Minibinder variants against a SIR2-like domain-containing protein

The target is a SIR2-like domain-containing protein: MIEENRAAELSEKANEYLHDTSLSPEEYEALKHSVAELSPIFSADCAYFVLGGYGRPEIHRLQLVKDRLNRRTSAYAFLMVDIRQEWVNTYLKFRILADYTDFIIGVSEHDQGGFLVEQGYFTALETYFQKTHVLKREYTDLTPEAVETNANTENPYSGMQTAIFEMLAEAGRLYIWTTEDDLINATTDLP

The starting binder is: SVEESLDQLEEFMEVFPGKTSPNKKRALRGALKELKDLEKREDLSPETMARVKRVRRKVEARLAR

Backbone model:
Amino acid sequence: MIEENRAAELSEKANEYLHDTSLSPEEYEALKHSVAELSPIFSADCAYFVLGGYGRPEIHRLQLVKDRLNRRTSAYAFLMVDIRQEWVNTYLKFRILADYTDFIIGVSEHDQGGFLVEQGYFTALETYFQKTHVLKREYTDLTPEAVETNANTENPYSGMQTAIFEMLAEAGRLYIWTTEDDLINATTDLP
Amino acid sequence: SVEESLDQLEEFMEVFPGKTSPNKKRALRGALKELKDLEKREDLSPETMARVKRVRRKVEARLAR
Repeated sequence: MIEENRAAELSEKANEYLHDTSLSPEEYEALKHSVAELSPIFSADCAYFVLGGYGRPEIHRLQLVKDRLNRRTSAYAFLMVDIRQEWVNTYLKFRILADYTDFIIGVSEHDQGGFLVEQGYFTALETYFQKTHVLKREYTDLTPEAVETNANTENPYSGMQTAIFEMLAEAGRLYIWTTEDDLINATTDLP
Repeated sequence: SVEESLDQLEEFMEVFPGKTSPNKKRALRGALKELKDLEKREDLSPETMARVKRVRRKVEARLAR
């Protein structure tokens, strides 16, 4: 009964986001099966959607952030990959998860990989941007002094990302880390 | 790489293509600054430079909407 109400609610949201089409019967059944995976999100007092790169070192850092947030009383932090049910498309998956979470937490280290797509999603829609906090990696070899001594050092972030970081910093939602210990400490400062 | 960065920027422009929010415009202005810097580089192939200029024009057109 409660799960049937959730499935109907999710279906309504999915149809809204799909615009010109509706869920096929197969898509609806997949959504219904994913309701159980979403139950911890619905039950938590504070849910955190943690995003970032999925290369081997990057996923380790996402797991550090997730594990630290999950130590909080009645909190639930999760990665996109923790929701294992196959979804019709990633855009729909992002929107549904973002709609039901209290905070979106980005862990940014560079300008590569699919994380830039999610940055596009949460930047483009104010309802998501307002709940977004980003843990931005700074590199010691990119100080003004280090750049002067190494003319070939490239900025790890795109101009688009730099503008997004500026907007988050102005809103007090940008956090800086250099080491994994710094990352864990910065995570404790999240709302 | 420059080609990968251009791919990602073009994909970003297609996110919610009918409406460009103020936040999206600001992010695109950041990208525009980077594209103009790329146009000053002399180490890019003619093919890559032509693509950089095409993408810059797309960004400018999007910002004018």

All structures are computed, and every verdict on binding comes from a prediction of the interface rather than a measurement.

The first mutant carries F16L and A31L, and its predicted binding is much weaker. In the starting design, binder loop residue F16 rests against target Y91, A124 and L125, while A31 in the binder's second helix just grazes target G159 and M160. The mutant cannot be placed reliably on the target, and the effects of shrinking one side chain and enlarging the other cannot be separated.

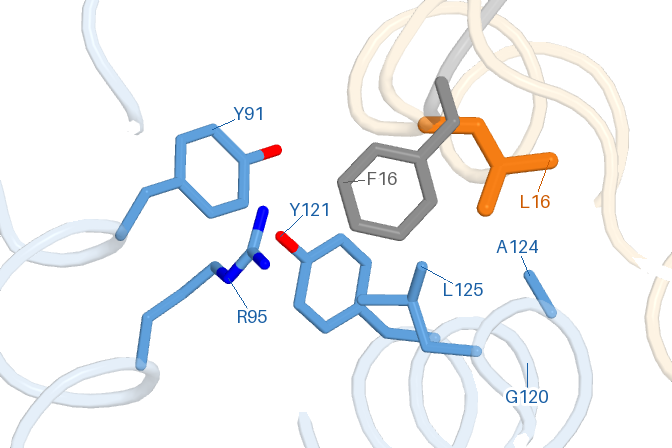
F16L is shown with the old side chain in gray, the new one in orange, and target residues including Y91, A124 and L125 in blue. Here and below, any dashes link polar atoms that lie close in one sampled model; the text follows the consensus of the predictions, so the two can differ.

With F12Y and R26K, the modelled interaction gets far weaker. Binder F12, in the first helix, lies against target G120 and M160, and binder R26 touches target M167 and forms a salt bridge with E170. An added hydroxyl may suit the nonpolar patch poorly, or lysine may lack arginine's reach, but there is no dependable model of the complex to tell.

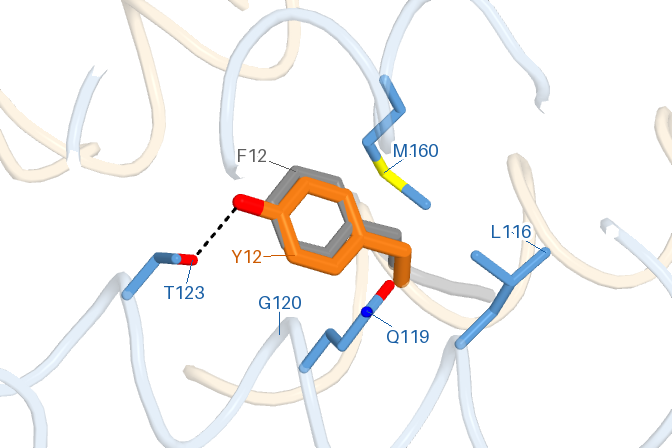
F12Y is shown near target L116, G120 and M160.

E4D with A27Q is predicted to destabilize the complex greatly. Binder E4 only brushes target Q112, whereas binder A27, in the second helix, meets target I164. A polar amide beside that hydrophobic residue is a plausible cause, though the edits come together and the mutant's position is uncertain.

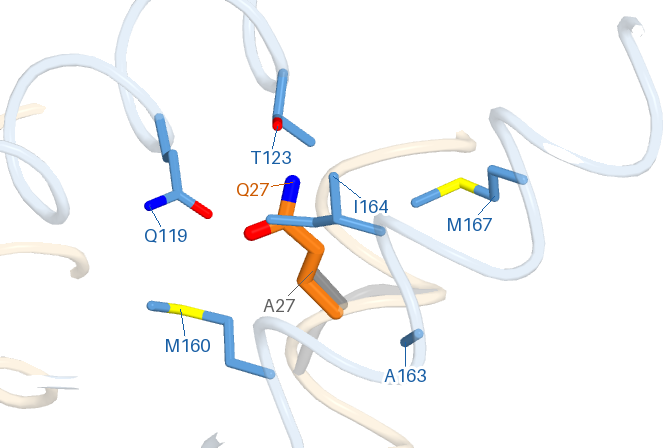
A27Q is laid onto the earlier design's pose, beside target T123, M160 and I164.

Predicted affinity is much lower for V15E with F16Y. Binder V15, late in the first helix, sits against target Y121, next to the largely hydrophobic contacts of binder F16. Both edits add polarity where shedding water could be costly, but no reliable arrangement emerges to show which matters.

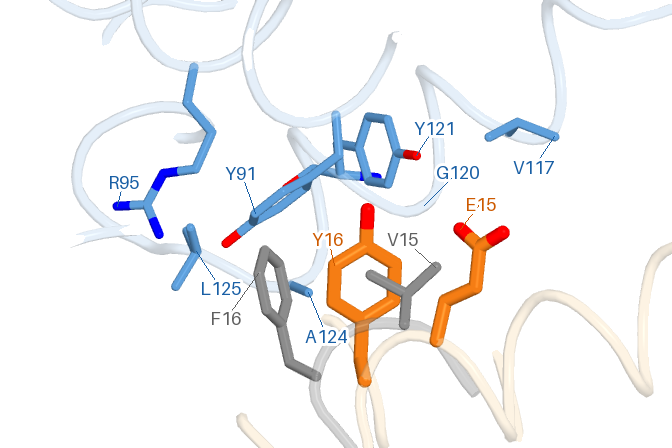
V15E and F16Y are laid onto the earlier design's pose, near target Y91, Y121 and L125.

A27I alone makes predicted binding much stronger, and this mutant replaces the starting design as the parent sequence. Where alanine reaches only target I164, isoleucine also reaches T123, A124 and M160, so the branched side chain appears to fill a mostly hydrophobic space between target helices. Elsewhere, binder Q8 and L9 gain contacts with target V117 and M160, respectively, and binder E11 hydrogen bonds to target Y91. Binder F16 loses target Y91, and binder N23 stops packing against target T123.

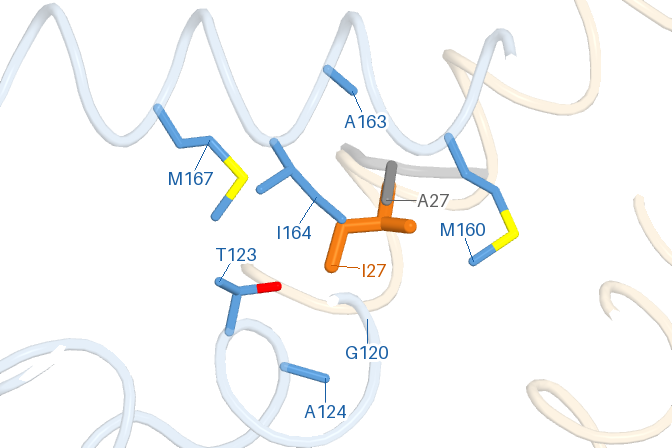
A27I is shown among target T123, A124, M160 and I164.

The modelled interaction gets far weaker with E34F. Binder E34, in the second helix, lies along target S158 and G159 and hydrogen bonds to the G159 backbone. Phenylalanine still touches G159 but gives up both S158 and the bond, suggesting that this spot prefers a polar partner. New contacts from binder E4 and Q8 do not compensate, and binder L9 loses target M160.

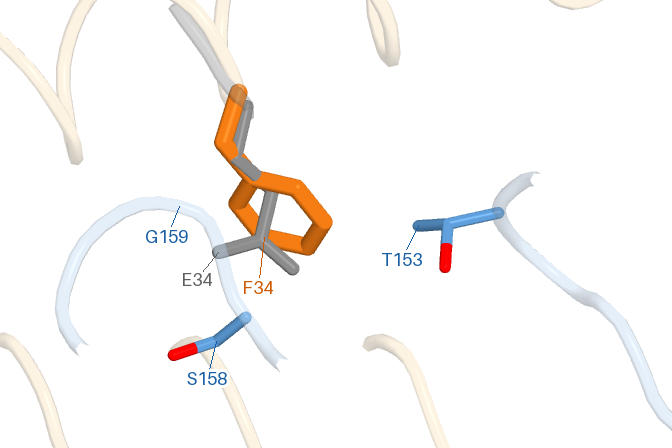
E34F is shown with target T153, S158 and G159.

Combining I27M and E34R gives much lower predicted affinity, with no trustworthy placement of the binder. Methionine may fit around target M160 and I164 less well than compact isoleucine, and arginine's side chain cannot accept a hydrogen bond from the target backbone as glutamate's can. Either edit could be responsible.

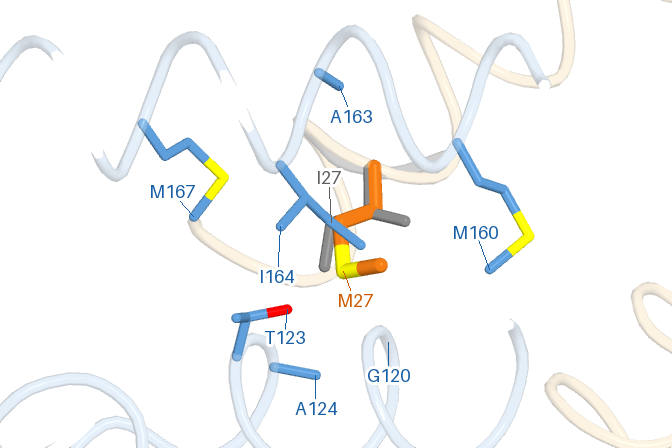
I27M is laid onto the earlier design's pose, among target T123, M160, I164 and M167.

For E34S, predicted binding is weaker. Serine keeps a hydrogen bond to the backbone of target G159 but no longer packs against S158 and G159, and binder L9 again loses target M160. The milder loss than with phenylalanine suggests that both the hydrogen bond and glutamate's length contribute.

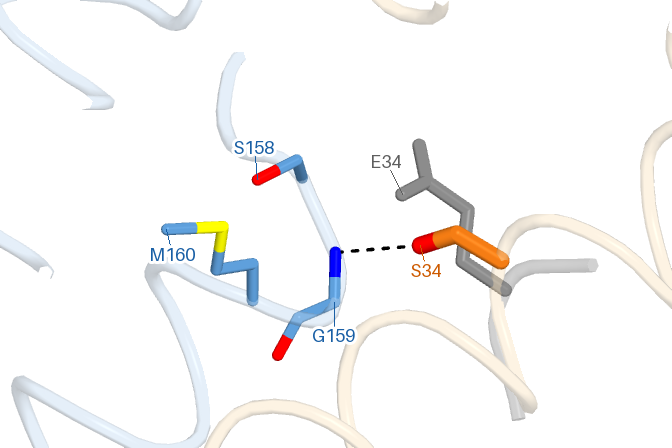
E34S is shown beside target S158, G159 and M160.

F16L on its own is predicted to stabilize the complex, and it joins the parent sequence. Leucine keeps the binder loop against target Y121 and L125 while releasing A124. The contacts alone do not explain the gain, though a smaller hydrophobic group may settle more easily here. This casts suspicion on A31L in the first mutant, with the caveat that that mutant also lacks A27I.

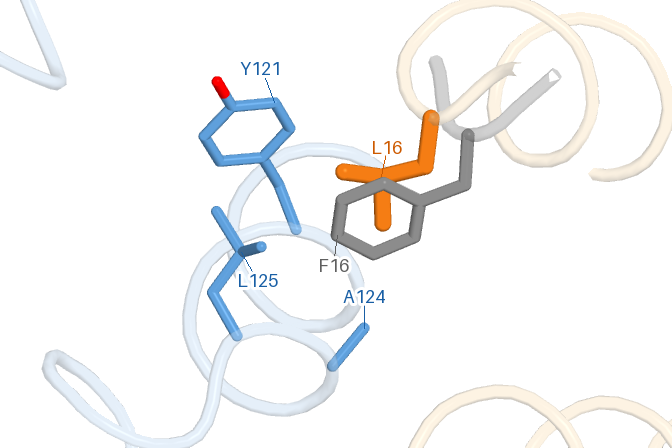
F16L is shown with target Y121, A124 and L125.

Predicted affinity is higher with L9I and K24F, and both edits are carried forward. Binder position 9, in the first helix, still meets target M160, and binder position 24, in the second, still meets target A124. The differences lie elsewhere: binder Q8 gains a hydrogen bond to the backbone of target G113, and binder I27 and A31 now pack against target M167 and M160, respectively, while binder E34 loses its packing on target G159. The helices may seat a little differently, but neither edit can be credited alone.

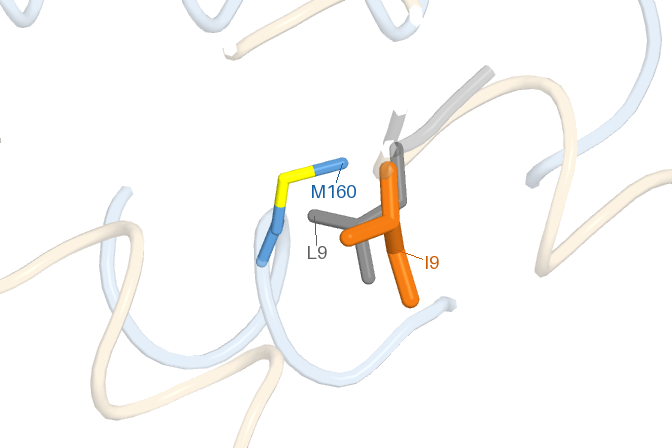
L9I is shown next to target M160.

E4Y with K19R leaves predicted binding about the same, so the parent sequence stands. Near the binder's N-terminus, tyrosine trades a hydrogen bond to the backbone of target G113 for one to G114 and leans on Q112, while binder Q8 loses its bonds to the target backbone at D111 and G113. In the binder loop, K19 only skims target L125, and its replacement brings a positive charge close to target R95. Gains and losses may cancel.

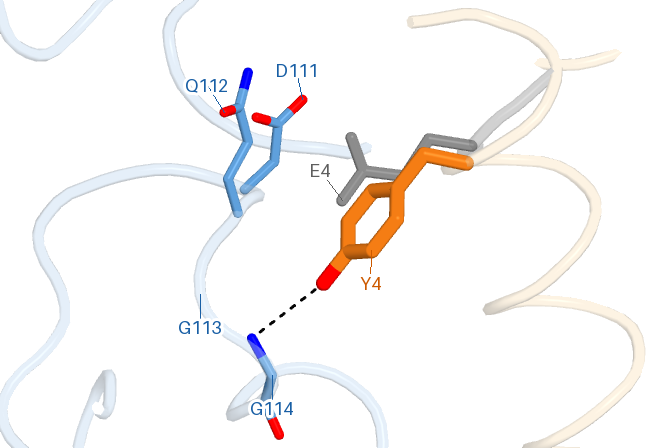
E4Y is shown with target D111, Q112, G113 and G114.

The modelled interaction is essentially unchanged by F24V, which is not kept. Phenylalanine rests on target A124, and valine hardly reaches it. That contact therefore seems to add little, and binder position 24 does not appear to need an aromatic ring.

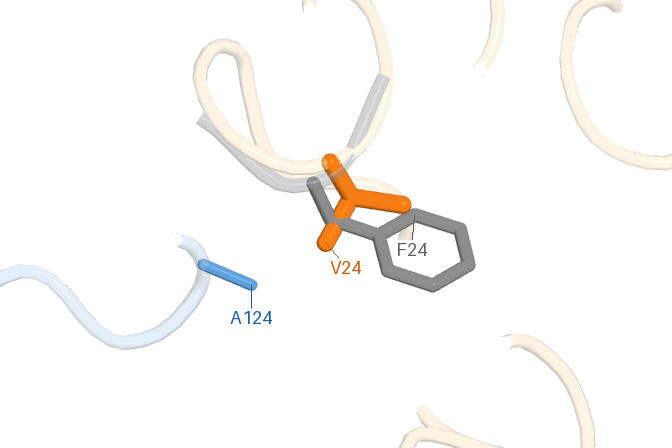
F24V is shown beside target A124.

Together, L16F and N23K are predicted to destabilize the complex. Binder N23, early in the second helix, hydrogen bonds to target E126 and the T123 backbone and touches A124 and M167. Lysine forms a salt bridge with E126 and lies against F129 and M167, but drops the backbone bond and A124. Binder F16 regains target A124, yet it also undoes a favorable edit, so the loss cannot be assigned to lysine alone.

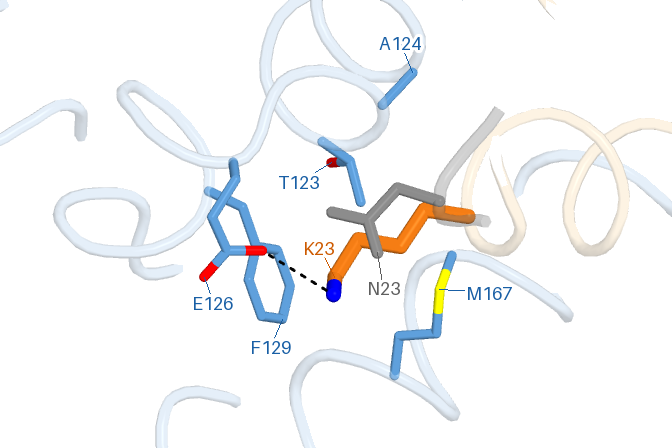
N23K is shown among target T123, E126, F129 and M167.

With I27H, predicted binding is far weaker. Binder I27 is surrounded by target T123, A124, M160, I164 and M167. A flat, polar imidazole probably matches this pocket poorly in both shape and chemistry, although the mutant yields no reliable bound structure to inspect.

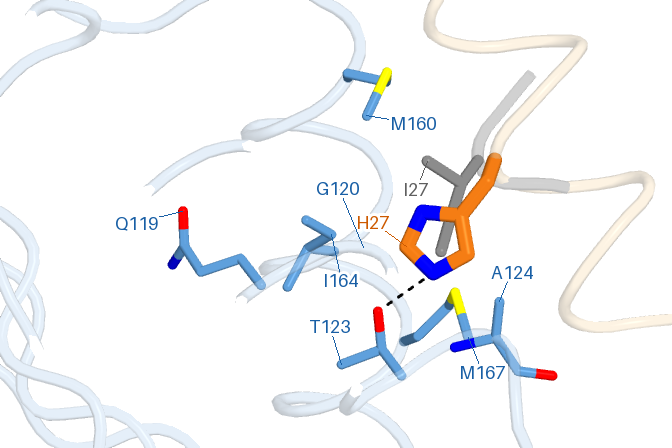
I27H is shown with target T123, A124, M160, I164 and M167.

Pairing L16Y with E34F makes predicted affinity much lower. In the binder loop, tyrosine touches target A124 and L125 but leaves Y121, while binder P17 comes to lie against target Y121 and L125. Binder F34 again forfeits target S158 and the G159 hydrogen bond, and binder I27 loses target M167. E34F causes a large predicted loss by itself in an earlier parent sequence, so the effect of tyrosine remains unclear.

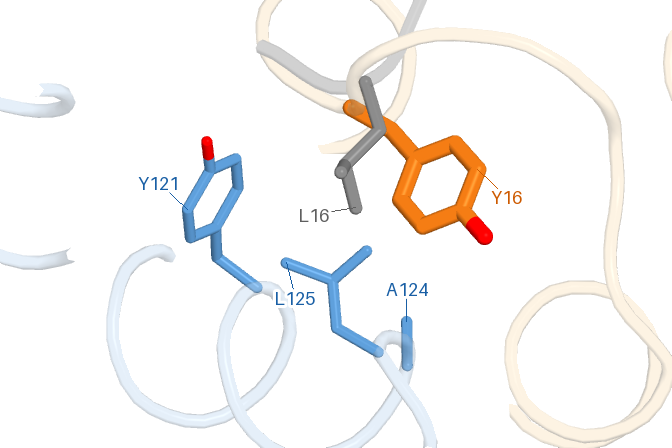
L16Y is shown near target Y121, A124 and L125.

The best design carries L9I, F16L, K24F and A27I, and its predicted binding is much stronger than that of the starting design: SVEESLDQIEEFMEVLPGKTSPNFKRILRGALKELKDLEKREDLSPETMARVKRVRRKVEARLAR

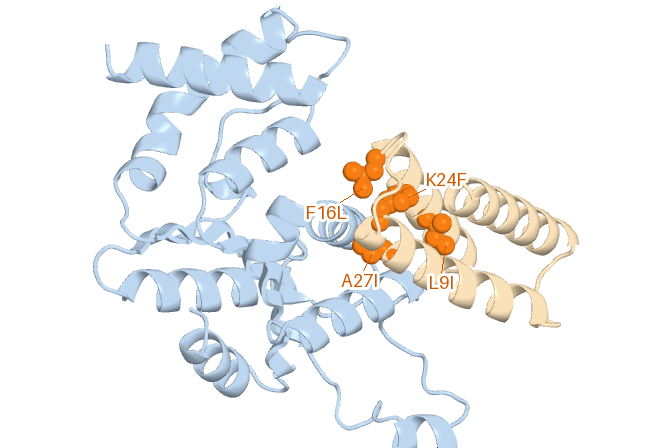
The whole final complex is shown with the target in pale blue, the binder in pale orange, and side chains that differ from the start as orange spheres.

The predictions favor, above all, a branched hydrophobic residue at binder position 27, where isoleucine fills the pocket lined by target T123, A124, M160, I164 and M167. Alanine appears too small and histidine fares badly, as do glutamine and methionine in paired edits. At binder position 16, leucine is preferred to phenylalanine against target Y121 and L125. Binder I9, F12, V15 and A31 complete the modelled hydrophobic face, though none is tested alone, and position 24 accepts either phenylalanine or valine.

Around that face, the predictions favor keeping the polar contacts. The clearest case is binder E34 at target S158 and G159, where both serine and phenylalanine are worse. The best design also retains binder Q8 against the target backbone at D111 and G113, binder N23 at target T123 and E126, and binder R26 paired with target E166 and E170. On the less certain evidence of paired edits, the changes to avoid are added polarity at binder positions 12, 15 and 16, extra bulk at 31, and lysine at 23 or 26.